The starting design was a 68-residue helical minibinder set against an Ig domain-containing protein from Streptomyces erythrochromogenes, possibly a single domain of the full protein. All structures and binding outcomes described here were computed by a predictive model, and none was measured.

Target sequence: MFATDVAYSPSGASYVLRSGGPLGTNTASVYDTAGVKLADVALPAQSQGETVTYADCANLLVGSENDTQIWRVPLPPEATPGCGSSPTPTPTPTLTPGDLRLADPGPQTCKFNQPCTVQLTTTGGKPPVRYAATGLPWGLTLDSASGRITGRPWGSGTVRITATATDSTGATAGAAFPLTLTWF

Starting binder sequence: DIIMRVIYELREIMKGMSSEERYIFEQVVSETKKMSSYKARLLLINFIDMVEDNNGIDLSEYKNMLRQ

A model of the two together, with the target as the first chain:
Amino acid sequence: MFATDVAYSPSGASYVLRSGGPLGTNTASVYDTAGVKLADVALPAQSQGETVTYADCANLLVGSENDTQIWRVPLPPEATPGCGSSPTPTPTPTLTPGDLRLADPGPQTCKFNQPCTVQLTTTGGKPPVRYAATGLPWGLTLDSASGRITGRPWGSGTVRITATATDSTGATAGAAFPLTLTWF
Amino acid sequence: DIIMRVIYELREIMKGMSSEERYIFEQVVSETKKMSSYKARLLLINFIDMVEDNNGIDLSEYKNMLRQ
Repeated sequence: MFATDVAYSPSGASYVLRSGGPLGTNTASVYDTAGVKLADVALPAQSQGETVTYADCANLLVGSENDTQIWRVPLPPEATPGCGSSPTPTPTPTLTPGDLRLADPGPQTCKFNQPCTVQLTTTGGKPPVRYAATGLPWGLTLDSASGRITGRPWGSGTVRITATATDSTGATAGAAFPLTLTWF
Repeated sequence: DIIMRVIYELREIMKGMSSEERYIFEQVVSETKKMSSYKARLLLINFIDMVEDNNGIDLSEYKNMLRQ
């Protein structure tokens, strides 16, 4: 067995190892602190599934470097020692795929052929984040690494800019906003 | 009228420019009809600055005419 990740349960009475390999051993194995296997749990198919942790005493979170989705996997009762004798912790919100967010910059205004700057920002996701945009007026360019739109725009009126952020796992988020160009 | 003279000269120059620049030129010309002579001159100077910057050419002659 080749372990790709390990985590201790919130109770401290057990730990989980995630295994992987070309032979399809996509499982999480749970052990007590003496190293006795309590259970094997089959995991959802994931491209290069490598991560495991506890969401709470009775549930795992599993993910991969190449997947935008994190799965919540319930444990059988035999794999949850120490969990039923303590107050149940308040549930922590489960992390879900798509936690990457691209902030809406709101309405923007720039002047014809004058310096114009719009900063795209994200929260969440796994760095690095790359940015793309459509609908930019001539004279504006986007730095895909920084998310900064700069330049001296051409034209007048209102255009709709559509921006997309992509993180290192391939997760995407989008926003659209109006950019108004005035002659003066 | 100096504004009309400059517009006439620019139209010939713009034939050698991009379709995007020609489109913006006609928008500018249309707007100059709706504003004071002073504002029309300022807008044309700003447009000429854009054309100079994009194409690496010198159109100072026309900007100077508009500044008189």

The binder lay with its second and third helices across a group of target loops rich in aromatic residues. On helix 2, E20 rested against target W138 and E21 against target W154, while I24 touched both tryptophans and target F112. Further along, binder Q27, V28 and E31 surrounded target W183, and M35, in the following loop, met target F184. On helix 3, L43 lay against target W183 and F184. Binder N46 touched target F112 and hydrogen-bonded to its backbone and to target N113. Binder M50 covered target F112, N113 and W154, and binder N54 also reached W154.

Each mutant was made from, and compared with, the best design up to that point, called the reference. The starting design was the first reference.

The E21R mutant came out far behind in the prediction. The binder's glutamate had lain against target W154, and with arginine in its place the model could not position the binder reliably. Arginine often stacks well on tryptophan, but here its greater length or reversed charge may have been incompatible with the site.

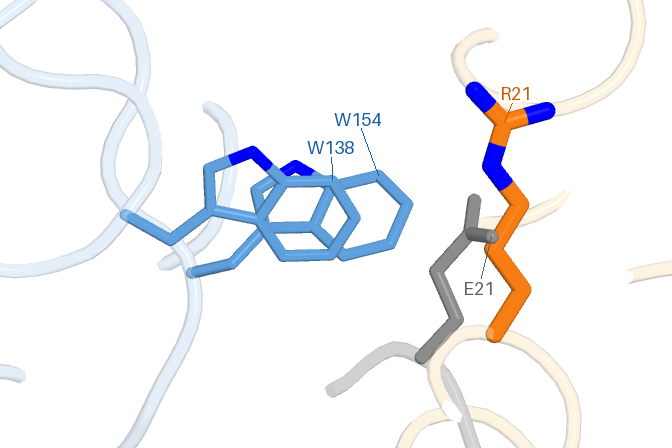
Close-up of E21R near target W138 and W154, with the old side chain in gray, the new one in orange and target residues in blue. Only one of the repeated predictions is pictured each time, with dashes for its possible hydrogen bonds; a bond that most other predictions lack is treated as absent in the text.

N46T, on helix 3, came out behind. The asparagine had hydrogen-bonded to the backbone of target F112 and to N113, and the mutant had no dependable binding mode. Threonine is polar too, but it is shorter and branched near the backbone, so its hydroxyl probably could not reproduce the bonds made by the amide.

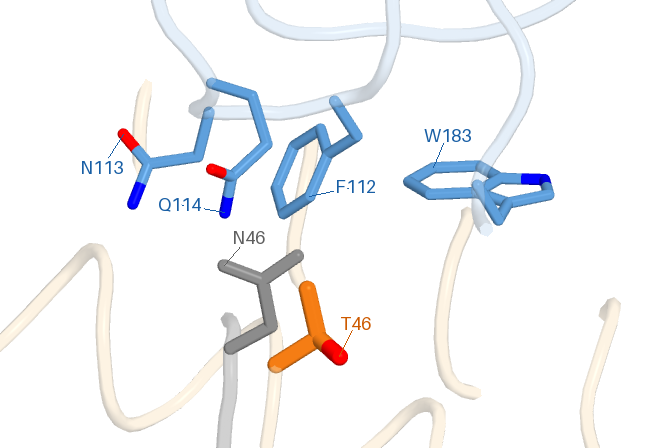
The N46T mutation, with target F112, N113, Q114 and W183.

M65R came out ahead in the prediction and became the reference. Position 65 lies on helix 4, where neither methionine nor arginine made a persistent contact with the target. Elsewhere, binder E20 gained a contact with target W154. The contacts do not explain how so distant a mutation helped, although an indirect effect on the binder's fold or placement is possible.

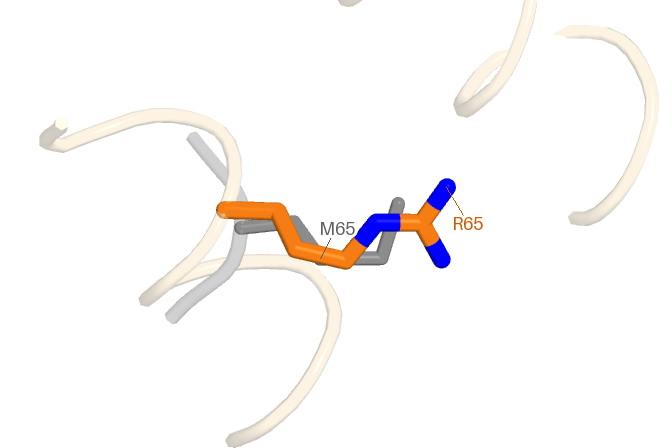
The M65R mutation, with no target residue near enough to be drawn.

With L43Q, the design fell far behind the new reference. The leucine had offered a nonpolar surface to target W183 and F184, whereas the glutamine mutant could not be docked with confidence. The two side chains are similar in size, which suggests that the cost came from putting a polar amide against these aromatic rings.

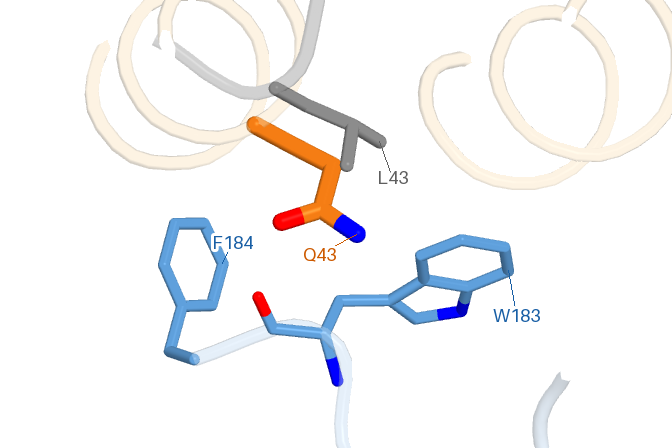
Binder mutation L43Q beside target W183 and F184.

The prediction put Q27N far behind. Binder Q27 had rested on target W183, and no reliable complex was obtained after the change. Asparagine keeps the amide but has one methylene fewer, so the position appeared to need enough length to lie along the tryptophan ring.

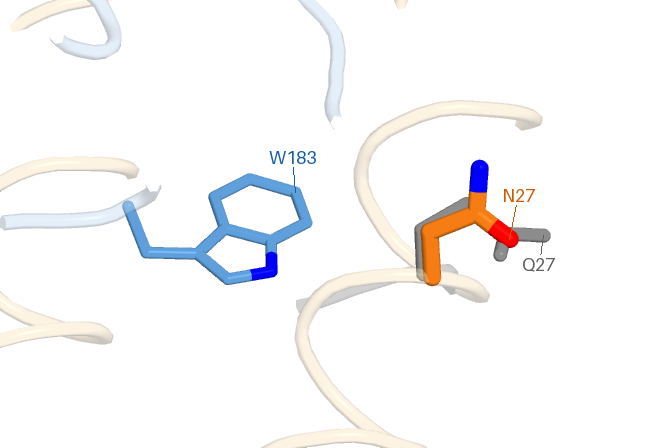
Close-up of Q27N with target W183.

D49N came out behind the reference. Both the aspartate and the asparagine only grazed target N113, so little changed at the mutated position on helix 3. On helix 2, however, binder E20 lost its contact with target W154, and binder Y23, which touched target W138 in the reference, lost that contact. Removing the negative charge may have shifted how the binder sat, but the local contacts give no clear cause.

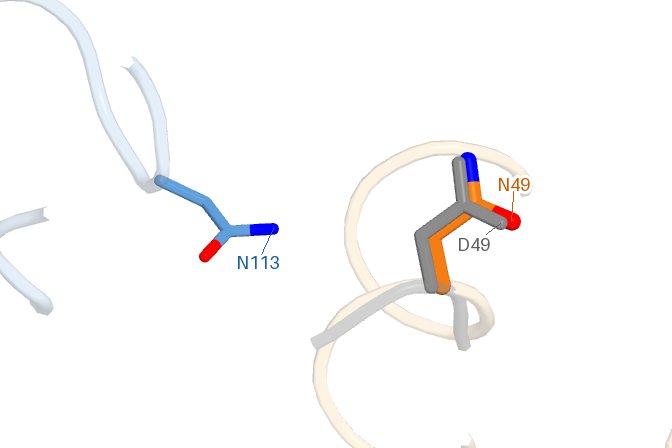
The D49N mutation and target N113.

The Y23G mutant finished far behind in the prediction. The tyrosine ring had met target W138, and without it the binder's placement became uncertain. Glycine leaves no side chain to cover the tryptophan and also tends to destabilize helices. Either effect could have contributed, and this mutant did not separate them.

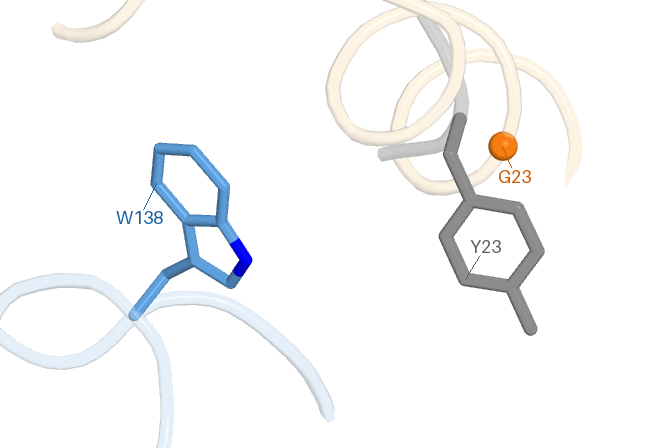
Binder mutation Y23G next to target W138.

E21W also came out far behind. The glutamate's contact with target W154 gave way to a complex that the model could not resolve with confidence. Pairing one tryptophan with another can be favorable, but only where there is room and a suitable angle. As with arginine, a larger side chain without the negative charge seemed a poor fit here.

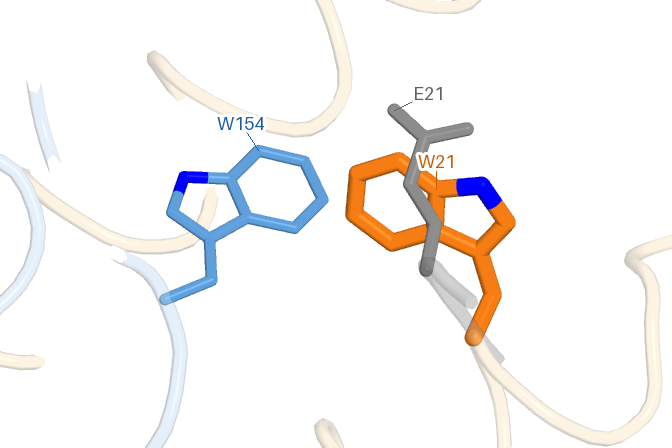
Close-up of E21W with target W154.

E21D left the design far behind in the prediction. Aspartate preserved the charge, yet the binder again had no well-defined position, so charge alone was not enough. The shorter side chain may have failed to reach target W154, and it is less favorable in a helix. Together, the substitutions at position 21 pointed to a need for glutamate's particular combination of length, slimness and charge.

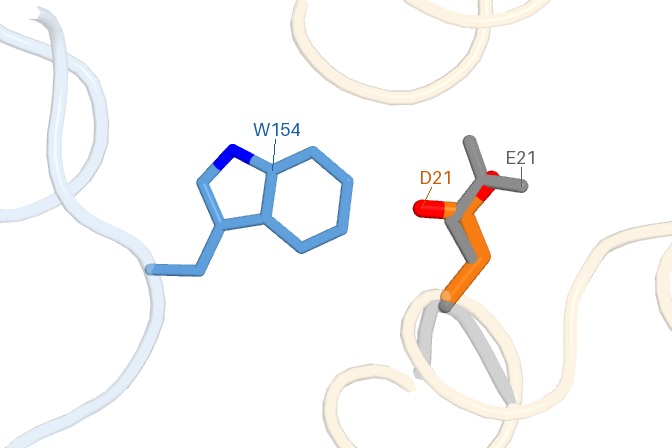
The E21D mutant laid onto the reference pose, with target W154.

Q27R came out behind, though by less than Q27N had. Like the glutamine, the arginine lay against target W183, and it added a hydrogen bond to target S156. That bond did not produce a net gain. The retained ring contact was consistent with a need for length at this position, while the extra bulk or positive charge may have made arginine a poorer match than glutamine.

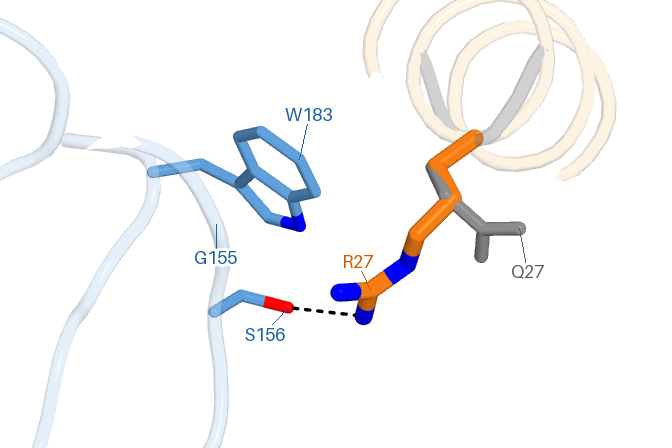
Q27R, with the reference binder laid onto the mutant's pose, near target G155, S156 and W183.

In the prediction, L43R landed far behind the reference. The leucine's contacts with target W183 and F184 were replaced by no trustworthy arrangement at all. Arginine has a hydrocarbon stem, but it ends in a charged group that is costly to shield from water. The result agreed with L43Q in suggesting that this spot called for a nonpolar side chain.

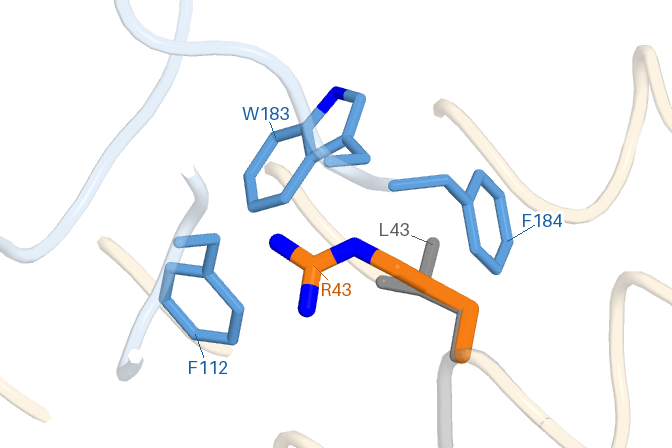
The L43R mutant laid onto the reference pose, with target F112, W183 and F184.

L43P likewise came out far behind, and the model found no settled way to bind it. Proline is nonpolar, but it is too compact to reach target W183 and F184 as leucine did. It also lacks the backbone hydrogen needed for helical bonding and may have distorted helix 3. Position 43 therefore seemed to require size and helix compatibility as well as hydrophobicity.

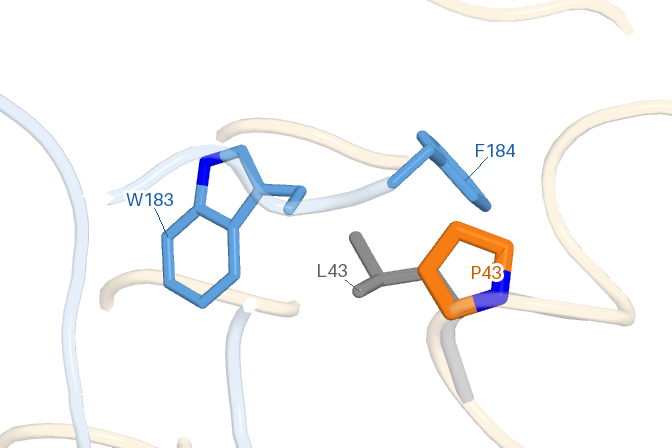
The L43P mutant laid onto the reference pose, with target W183 and F184.

The prediction placed V28P far behind. The valine had sat against target W183 from within helix 2, and the proline mutant gave no convincing complex. A kink at this point could have displaced binder Q27 and E31, which met the same tryptophan. The result may thus say more about the need for an intact helix than about valine itself.

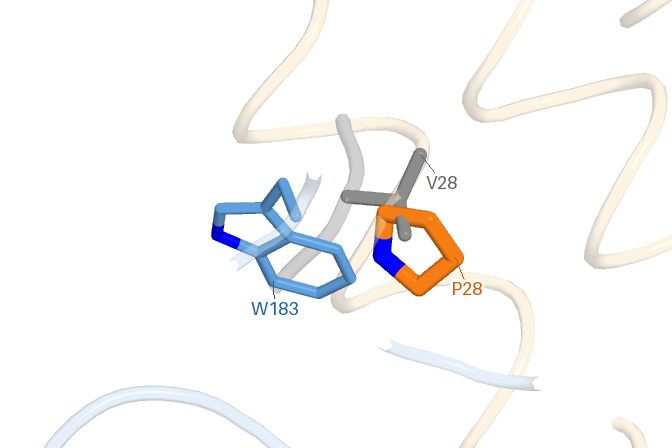
Binder mutation V28P beside target W183.

M50W came out far behind the reference. The methionine had fitted among target F112, N113 and W154, and with tryptophan the binder could no longer be placed securely. Methionine is unbranched and flexible, which lets it adapt to the space between aromatic rings. A broad, rigid indole was probably too large for that space.

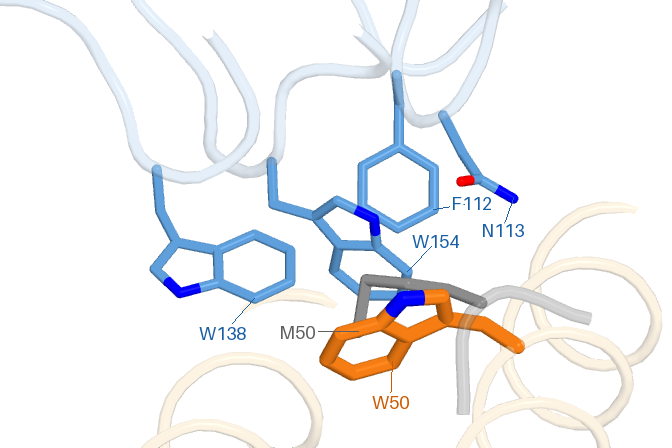
The M50W mutation among target F112, N113, W138 and W154.

The E20Q mutant moved ahead in the prediction and, retaining M65R, became the reference. Glutamine touched target W138 and W154 just as glutamate had. On helix 3, binder K39 gained a contact with target F184, and binder N46 added a hydrogen bond to target N113 involving the backbone. A neutral amide of nearly the same shape is plausibly easier to hold against tryptophan rings than a carboxylate, and it may have let the whole binder settle more closely.

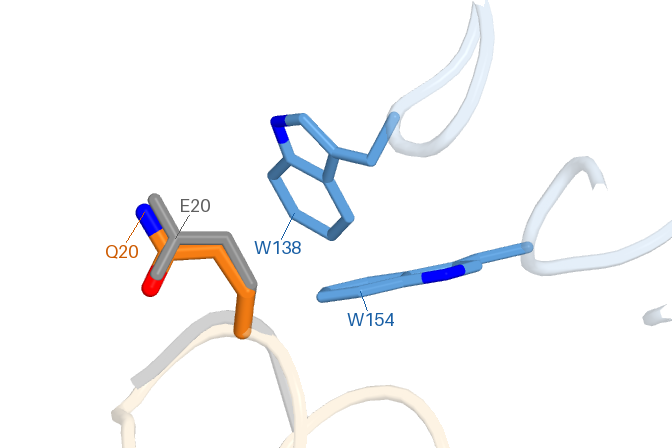
Close-up of E20Q with target W138 and W154.

K39W came out far behind this reference. The tryptophan kept the lysine's contact with target F184, and a salt bridge appeared between binder D53 and target R152. However, binder Q20 no longer touched target W154, binder L43 lost a contact it had made with target F112, and binder N46 lost its hydrogen bond to the F112 backbone. The bulky ring may have tilted the binder, trading central contacts for a salt bridge that did not compensate.

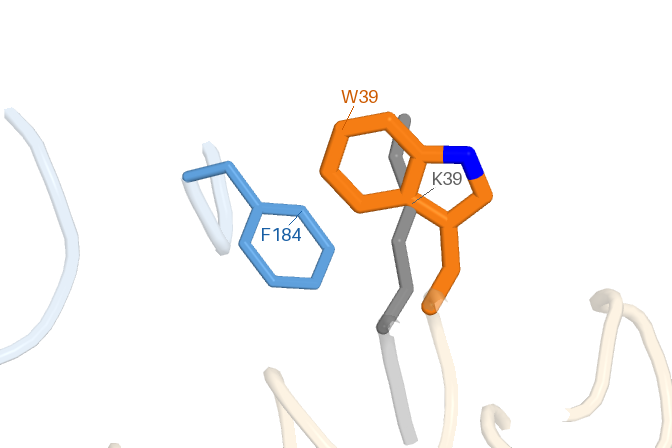
Binder mutation K39W next to target F184.

M35L came out ahead in the prediction and was carried forward in the reference together with E20Q and M65R. In the loop between helices 2 and 3, leucine met target F184 as methionine had. The contacts therefore did not account for the gain. Leucine is more hydrophobic and less flexible, so it may have fitted the phenyl ring with less loss of freedom.

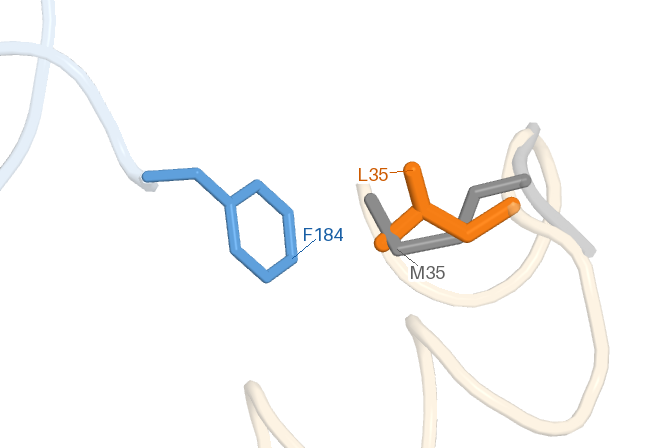
The M35L mutation and target F184.

Q20W put the design far behind in the prediction. The new side chain still touched target W138 and W154, but its neighbors suffered: binder E21 lost W154, and binder Y23 and I24 both lost W138. The indole probably took up enough room to hold this end of helix 2 away from the target. The benefit seen with glutamine thus appeared to depend on removing the charge without adding bulk.

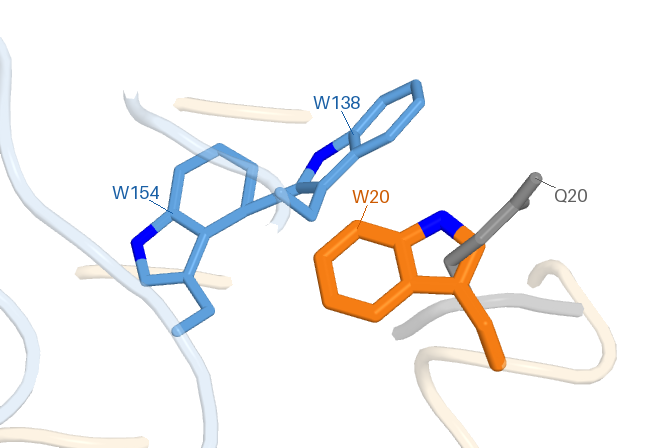
Close-up of Q20W with target W138 and W154.

The best design overall carried E20Q, M35L and M65R. It came out far ahead of the starting design in the prediction, and its interface was modelled with confidence.

Final binder sequence: DIIMRVIYELREIMKGMSSQERYIFEQVVSETKKLSSYKARLLLINFIDMVEDNNGIDLSEYKNRLRQ

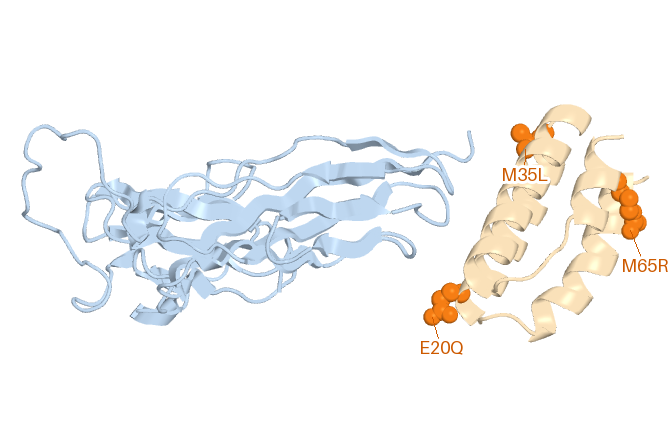
The whole final complex, with the target in pale blue, the binder in pale orange and the side chains that differ from the start as orange spheres.

For this target, the predictions favored two intact helices presenting mostly medium-sized side chains to the aromatic loops. At target W138 and W154, they favored a neutral glutamine at binder position 20, glutamate at 21 and tyrosine over glycine at 23. At target W183 and F184, they favored glutamine at 27, valine over proline at 28, nonpolar leucine at 35 and 43, and lysine over tryptophan at 39. At target F112 and N113, they favored the hydrogen-bonding amide of binder N46 and a flexible methionine at 50. Binder I24, E31, F47 and N54 also lay in the final interface but were never varied. At the margin and beyond, D49 and R65 were preferred for reasons that remained unclear.

The predictions disfavored answering the target's rings with tryptophan, which fared poorly at binder positions 20, 21, 39 and 50. They also disfavored shortening the side chains at 21, 27 and 46, placing arginine at 21 or 27, making position 43 polar or charged, and introducing proline or glycine into the binding helices. An added hydrogen bond or salt bridge did not by itself improve predicted binding, and the gains at the interface came from mutations that adjusted chemistry while keeping side-chain size nearly constant.